Nanobody design against an Erysipelotrichaceae PRD domain-containing protein

Target, the PRD domain-containing protein: MTLKAIIGIIEMSIYNILYNGDKMLKDRIEILRSAAVINDDVAQYVNKVIDTLQEYEFDESKMEMFTTHLAMAVQRIMVSGSVEQLDDSIWSEVQAFDTFNEAKKVYTNITSDTPVQIPESEEKFLLMHLCNLLQKEC

Starting nanobody and first reference, numbered sequentially: EVQLVESGGGLVQAGGSLRLSCAASGFTFSNSYFGWYRQAPGKQRVVVASIIGETLIRYPDSVKGRFTISRDNAKNTVYLQMNSLKPEDTAVYYCAKASFGGSSKLHWGQGTQVTVSS

Co-folded model of the target and the binder:
Amino acid sequence: MTLKAIIGIIEMSIYNILYNGDKMLKDRIEILRSAAVINDDVAQYVNKVIDTLQEYEFDESKMEMFTTHLAMAVQRIMVSGSVEQLDDSIWSEVQAFDTFNEAKKVYTNITSDTPVQIPESEEKFLLMHLCNLLQKEC
Amino acid sequence: EVQLVESGGGLVQAGGSLRLSCAASGFTFSNSYFGWYRQAPGKQRVVVASIIGETLIRYPDSVKGRFTISRDNAKNTVYLQMNSLKPEDTAVYYCAKASFGGSSKLHWGQGTQVTVSS
């Protein structure tokens, strides 16, 4: 079984947990930590981000996906995983969404204390997800 | 591994309609970016619709009001409804997906031909 296939299975398992569960954000992070999907440093960091973002009162379902994705990305960075760079035409669209400027502010706020430096390629993907998190649902 | 497969292209007369589908095989997260792009012969690939999540949607002026992007997360499928088609809409249409998560990745489909005859 290739590494790509293993990563795909893990992503599918996380999707099923998120889609079928009504769980507290920090409870979800503890599940990932206890299953050794993320280490203690990553879990501690993401729990701090959850606390930091509490005042924004973001949609709970979006927060569940965002915090899970953040945990996975930071863990990947710590083990020197690589990512494809966003195509310039896709990155241009991300920057044109109404929520992008606020996404940059949130990004700065939550990444000041990361356990690892986030590379530019991951920053662009993270900003994309922050755009979604900031979208008003009503 | 995620693969994107476009379908629904074909030959249609001007003023007609087509619905393109982009089916994602493998696991995907619902909070991804999806986009429809097109490339006419000898031209650069350009965006015709983009969506983040379910409601954050953009269209260029050239197709606004005629094209509609939508997604069905249960089927891992994104659609492009194209109405009032014009000969200048003739192109290969590609879907793209960009995800943040366990494997932050960019995926492009292989494309589907749309030909609009006058």

Every structure and binding outcome here comes from computation rather than experiment.

1. Ser104→Lys replaces a CDR3 serine that hydrogen-bonds to target Arg76 and Glu122 and rests against Phe125. This variant is predicted to bind more tightly and becomes the reference. In a shifted pose, the lysine forms a salt bridge with target Glu122, lies along Glu84, Gln85, Leu86 and Phe125, and makes backbone hydrogen bonds with Glu84 and Asp87. These gains probably outweigh the nearby positive charge of target Arg76.

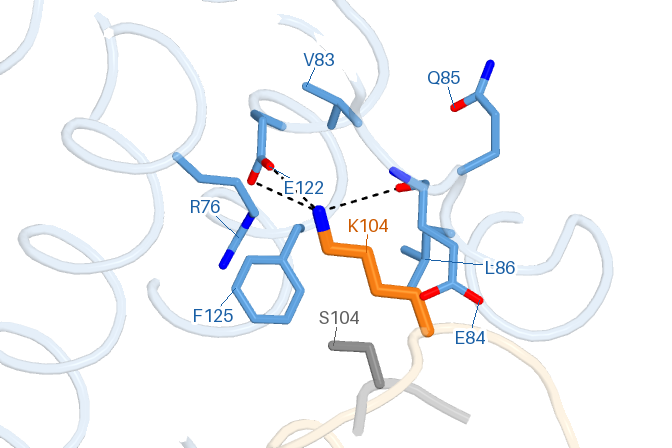
Ser104→Lys, with the old binder overlaid on the new pose, shows the old side chain in gray, the new in orange and target residues including Arg76, Glu84 and Glu122 in blue. Each close-up shows one of several predicted models, with close polar atoms joined by dashes; the text goes by what most predictions agree on, which may be fewer bonds.

2. Gly101→Asp changes a CDR3 glycine that grazes target Gly8, Glu11, Met12 and Tyr15. With this mutation, the modelled complex seems far more loosely bound. The aspartate only brushes target Met65, while CDR1 loses contacts with Met12 and His69. A carboxylate may be unwelcome so near target Glu11.

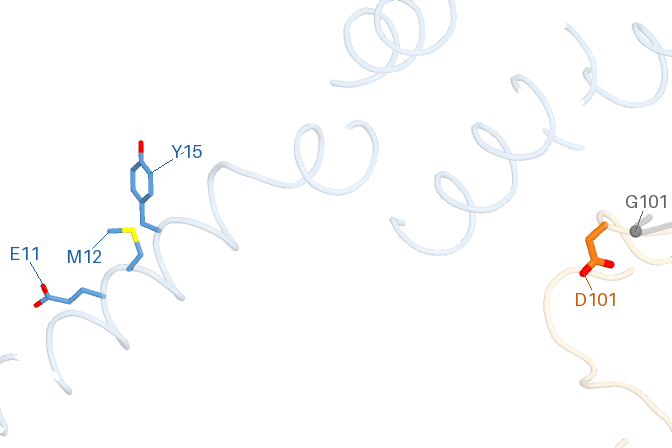
Gly101→Asp with target Glu11, Met12 and Tyr15.

3. Phe27→Ala, Ile52→Val, Thr55→Ile and Leu106→Phe come together. The old residues touch, respectively, target Met12; Phe97, Met128 and Asn132; Glu137; and Asp87 and Ile90. Against the target, this form is predicted to perform far worse than the reference. No reliable pose emerges, so contacts cannot explain the loss.

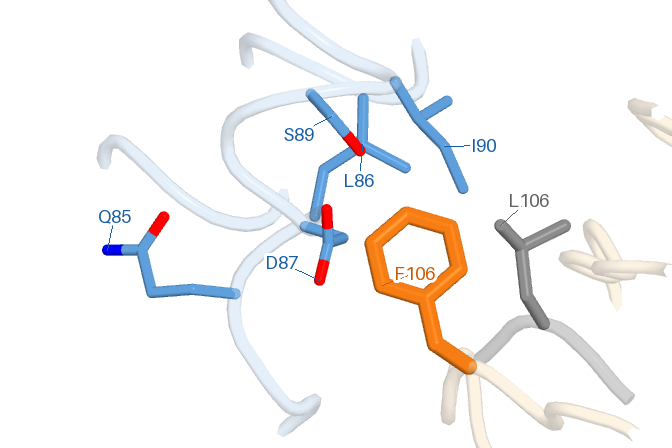
Leu106→Phe with target Asp87, Ser89 and Ile90.

4. Asn31→Glu, Ser50→Asp, Arg58→Lys and Leu106→Tyr alter several polar contacts and a leucine beside target Asp87 and Ile90. Asn31 hydrogen-bonds to target His69 and His129, while Ser50 and Arg58 both engage target Glu93. As for the prediction, the binder ends up binding far worse. Its placement is uncertain. Repulsion between Asp50 and target Glu93 is plausible but is not tested alone.

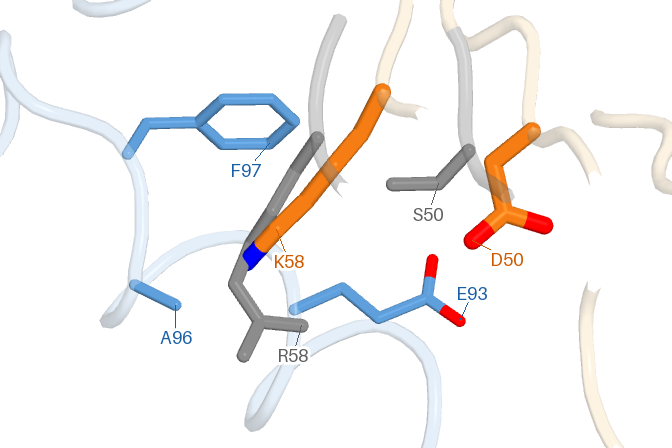
Arg58→Lys and Ser50→Asp with target Glu93, Ala96 and Phe97.

5. Gly53→Arg, Phe100→Asn, Gly101→Ala and Gly102→Glu replace three glycines with only glancing contacts and a ring seated against target Phe125, Met128 and His129. Predicted binding deteriorates sharply versus the reference. The model gives no dependable arrangement. Lost hydrophobic packing and reduced loop flexibility could both contribute.

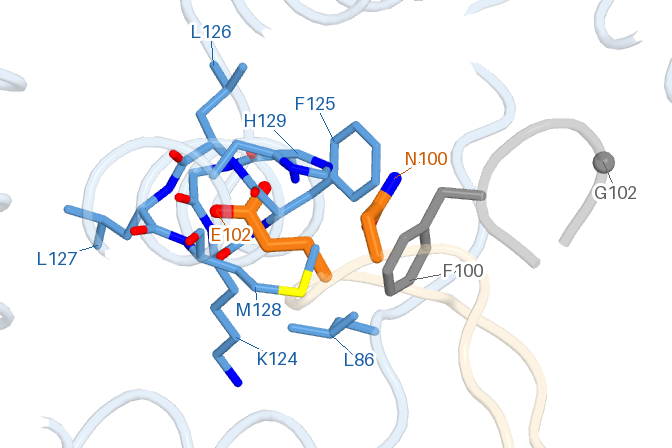
Gly102→Glu and Phe100→Asn, overlaid on the reference pose, with target Glu122, Phe125, Met128 and His129.

6. Arg58→Asn shortens a CDR2 residue that forms a salt bridge with target Glu93 and lies across Ala96 and Phe97. Computed affinity worsens greatly. Asparagine keeps only the contact with target Phe97, suggesting that it is too short to cover this patch, though the lost charge may also matter.

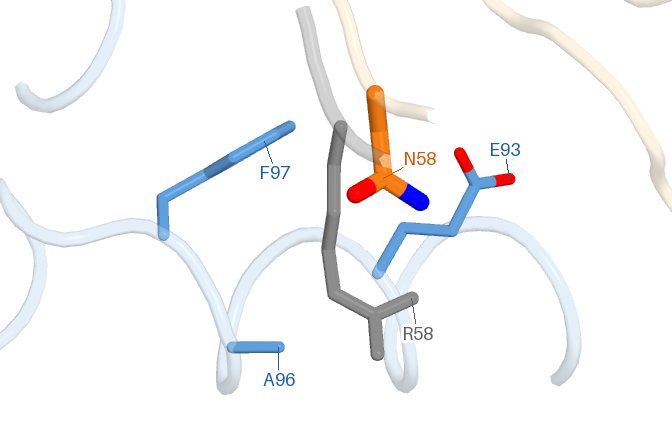
Arg58→Asn with target Glu93, Ala96 and Phe97.

7. Gly53→Lys, Ala98→Pro, Phe100→Tyr and Leu106→Phe are combined. Gly53 skims target Asn132, Ala98 and Leu106 border target Ile90, and Phe100 meets target Phe125, Met128 and His129. The variant is predicted to bind far less tightly than the reference. It cannot be placed with confidence, leaving the cause unresolved.

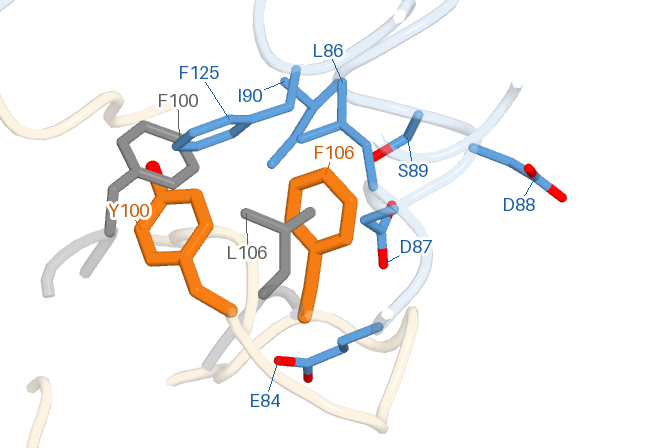
Phe100→Tyr and Leu106→Phe, overlaid on the reference pose, with target Leu86, Asp87, Ile90 and Phe125.

8. Ile52→Phe enlarges a CDR2 side chain touching target Phe97, Met128 and Asn132. With this mutation, the modelled complex seems about as tightly bound, and the reference keeps isoleucine. The ring trades target Phe97 for His129, and some hydrogen bonds disappear elsewhere. The site apparently accepts a larger hydrophobic residue without benefiting.

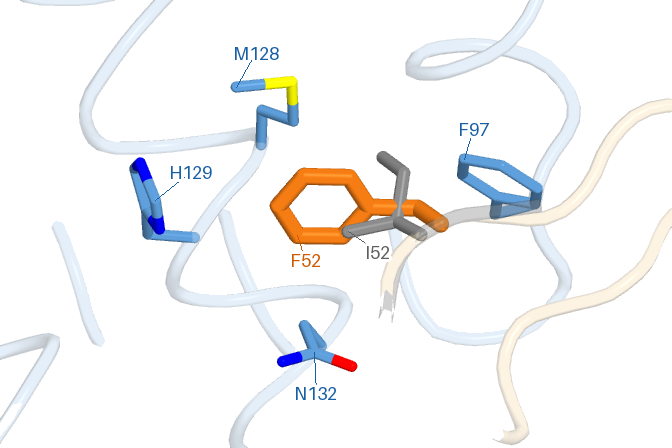
Ile52→Phe with target Phe97, Met128, His129 and Asn132.

9. Ser30→Phe, Tyr33→Met, Ile52→His and Ala98→Ile span all three CDRs. Tyr33 lies against target Ile90 and Glu93, and Ile52 against target Phe97, Met128 and Asn132; the other two make little contact. This form is expected to perform far worse than the reference. Its pose is too uncertain to show why.

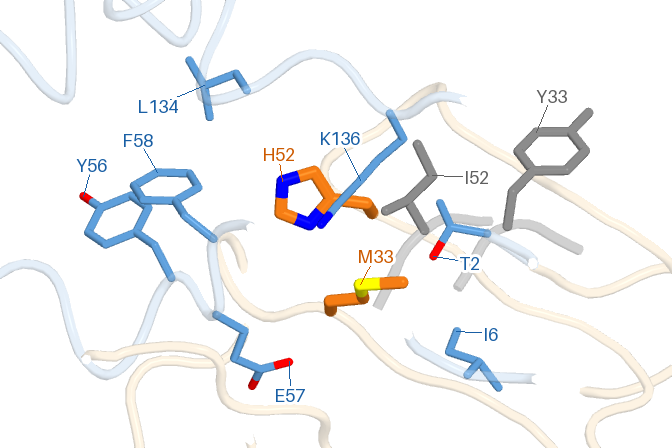
Ile52→His and Tyr33→Met with target Ile6, Tyr56, Phe58 and Leu134.

10. Gly53→Leu adds a side chain where CDR2 only just reaches target Asn132. The binder ends up binding better in the prediction, and this becomes the reference. Leucine settles against target Met128, His129 and Asn132. The pose shifts, bringing binder Glu54 to target Met65 and Asn132 as CDR1 releases Met12 and Tyr15. Filling space beside the target helix likely repays those losses.

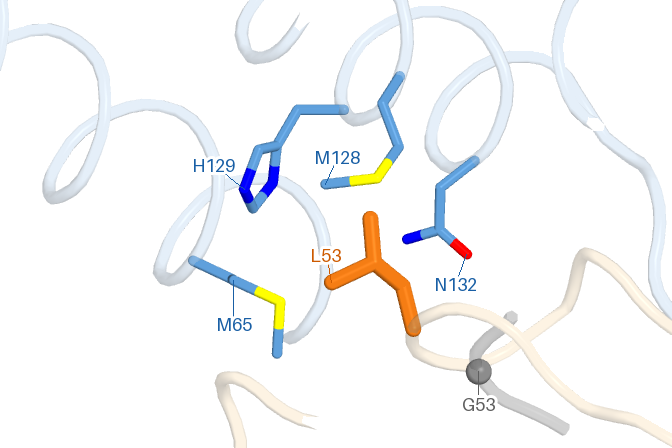
Gly53→Leu with target Met65, Met128, His129 and Asn132.

11. Leu106→Lys changes a CDR3 residue that now has no consistent target contact. Predicted binding deteriorates versus the reference. Lysine finds no partner either, and binder Lys104 loses its backbone hydrogen bond to target Asp87. Any effect is probably indirect, through loop shape.

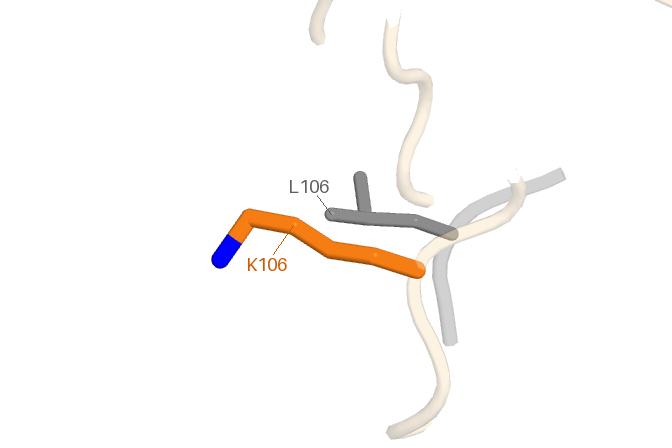
Leu106→Lys, with no target residue near enough to draw.

12. Thr55→Asp, Leu56→Asp, Gly102→Ser and Lys104→Ser alter two loops. Thr55 meets target Lys62, Asn132 and Gln135, and Leu56 covers target Phe97, Cys131, Asn132 and Gln135. The CDR3 pair makes backbone hydrogen bonds to target Glu84, Gln85 and Asp87. Computed affinity falls steeply. In a shifted pose, Asp55 pairs with target Lys62 but approaches acidic Glu137, and Asp56 retains only target Phe97. Lost leucine packing is one possible cause among several.

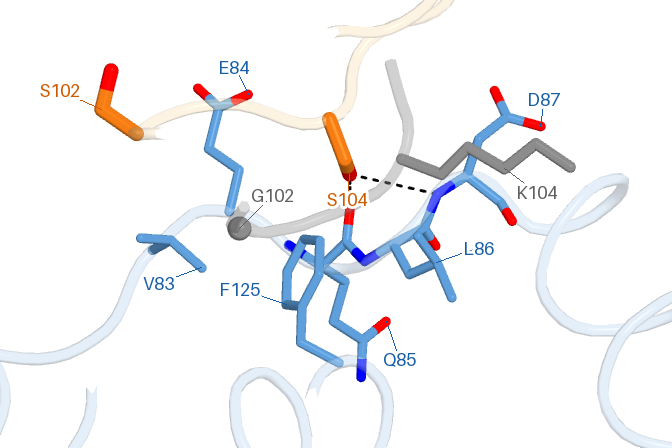
Lys104→Ser and Gly102→Ser, with the old binder overlaid on the new pose, beside target Glu84, Gln85, Asp87 and Phe125.

13. Thr55→Tyr replaces a threonine that hydrogen-bonds to target Asn132 and touches Lys62 and Gln135. The variant is predicted to bind less tightly than the reference. Tyrosine reaches target Glu137, but only its backbone still hydrogen-bonds to Asn132, and the pose moves. A compact polar side chain seems to fit better.

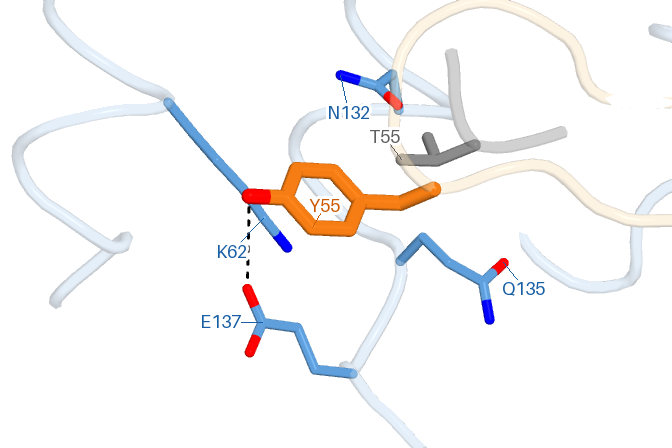
Thr55→Tyr with target Lys62, Asn132, Gln135 and Glu137.

14. Leu56→Asp, Gly101→Ser, Gly102→Ser and Lys104→Pro change the leucine over target Phe97 and Cys131 and the loop beside Glu84, Gln85 and Asp87. With these mutations, the modelled complex seems much more loosely bound. The pose shifts, Asp56 hydrogen-bonds to target Gln135 but leaves Cys131 and Asn132, and Pro104 touches only target Phe125. Leu56→Asp and Gly102→Ser also occur in trial 12, making both suspects without separating them.

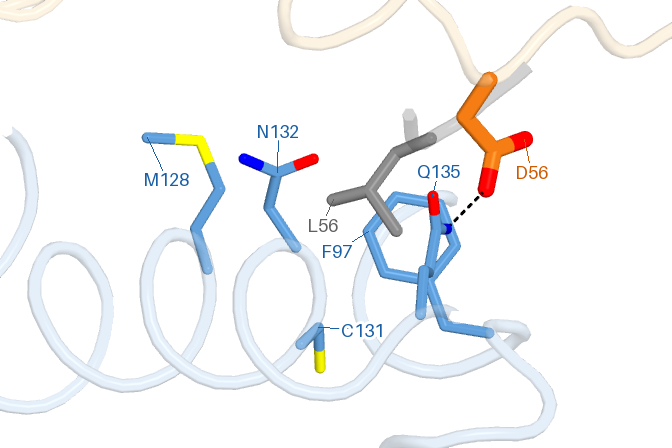
Leu56→Asp with target Phe97, Cys131, Asn132 and Gln135.

15. Asn31→Asp, Arg58→Tyr, Gly101→Ser and Lys104→Ser come together. Asn31 and Gly101 now make little or no contact, Arg58 rests on target Glu93 and Phe97 without a salt bridge, and Lys104 engages target Asp87. This form is predicted to perform better and becomes the reference. Tyr58 covers target Glu93, Ala96 and Phe97, while Ser104 hydrogen-bonds to the target's Gln85 backbone and touches Phe125. Asp31 and Ser101 remain peripheral. Binder Tyr33 and Tyr37 gain hydrogen bonds to target Glu93 and Ser89, respectively. Aromatic coverage at position 58 may help, but no single mutation can be credited.

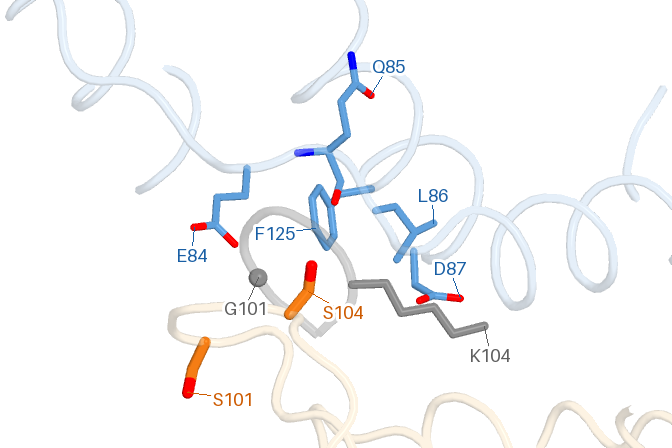
Lys104→Ser and Gly101→Ser, with the old binder overlaid on the new pose, beside target Gln85, Asp87 and Phe125.

16. Phe100→Val shrinks the CDR3 residue nestled among target Leu86, Ile90, Phe125 and Met128. The binder ends up with far worse predicted binding. Of these partners valine keeps only Met128, and it adds a backbone hydrogen bond to target His129. Binder Leu53 also loses target Met128. Valine appears too small to span this hydrophobic patch.

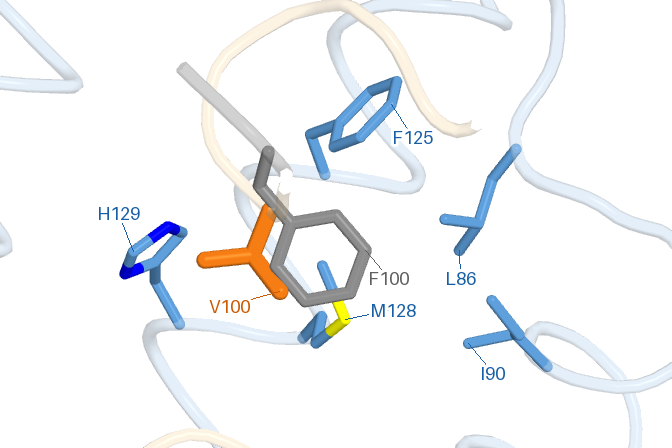
Phe100→Val with target Leu86, Ile90, Phe125, Met128 and His129.

The best design comes from trial 15. It carries Asn31→Asp, Gly53→Leu, Arg58→Tyr and Gly101→Ser, with position 104 back to serine. Its interface is confidently modelled, and its predicted binding is far better than the starting nanobody's.

Final sequence: EVQLVESGGGLVQAGGSLRLSCAASGFTFSDSYFGWYRQAPGKQRVVVASIILETLIYYPDSVKGRFTISRDNAKNTVYLQMNSLKPEDTAVYYCAKASFSGSSKLHWGQGTQVTVSS

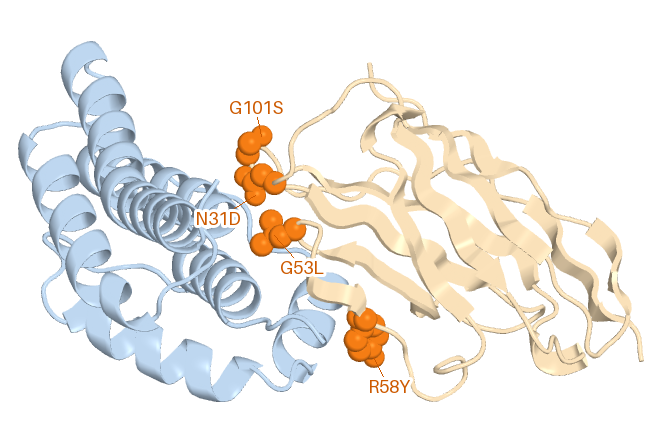
The final complex shows the target in pale blue and the binder in pale orange, with side chains that differ from the start as orange spheres.

The predictions favor hydrophobic coverage of the target's helical surface around Ile90, Phe97, Phe125 and Met128. On the binder, that means a large ring at 100, leucine at 53, and isoleucine or phenylalanine at 52. Less directly, they support leucine at 56 and a side chain with reach, such as tyrosine, at 58. Around this core, the favored design uses Tyr33 and Ser50 to hydrogen-bond with target Glu93, Tyr37 with target Ser89, and Thr55 with target Lys62 and Asn132. Position 104 can take lysine or serine, depending on the pose and accompanying mutations.

The predictions disfavor short replacements at binder positions 58 and 100, tyrosine at 55, lysine at 106 and, at least in the earlier pose, aspartate at 101. They also count against combining Asp56 with Ser102.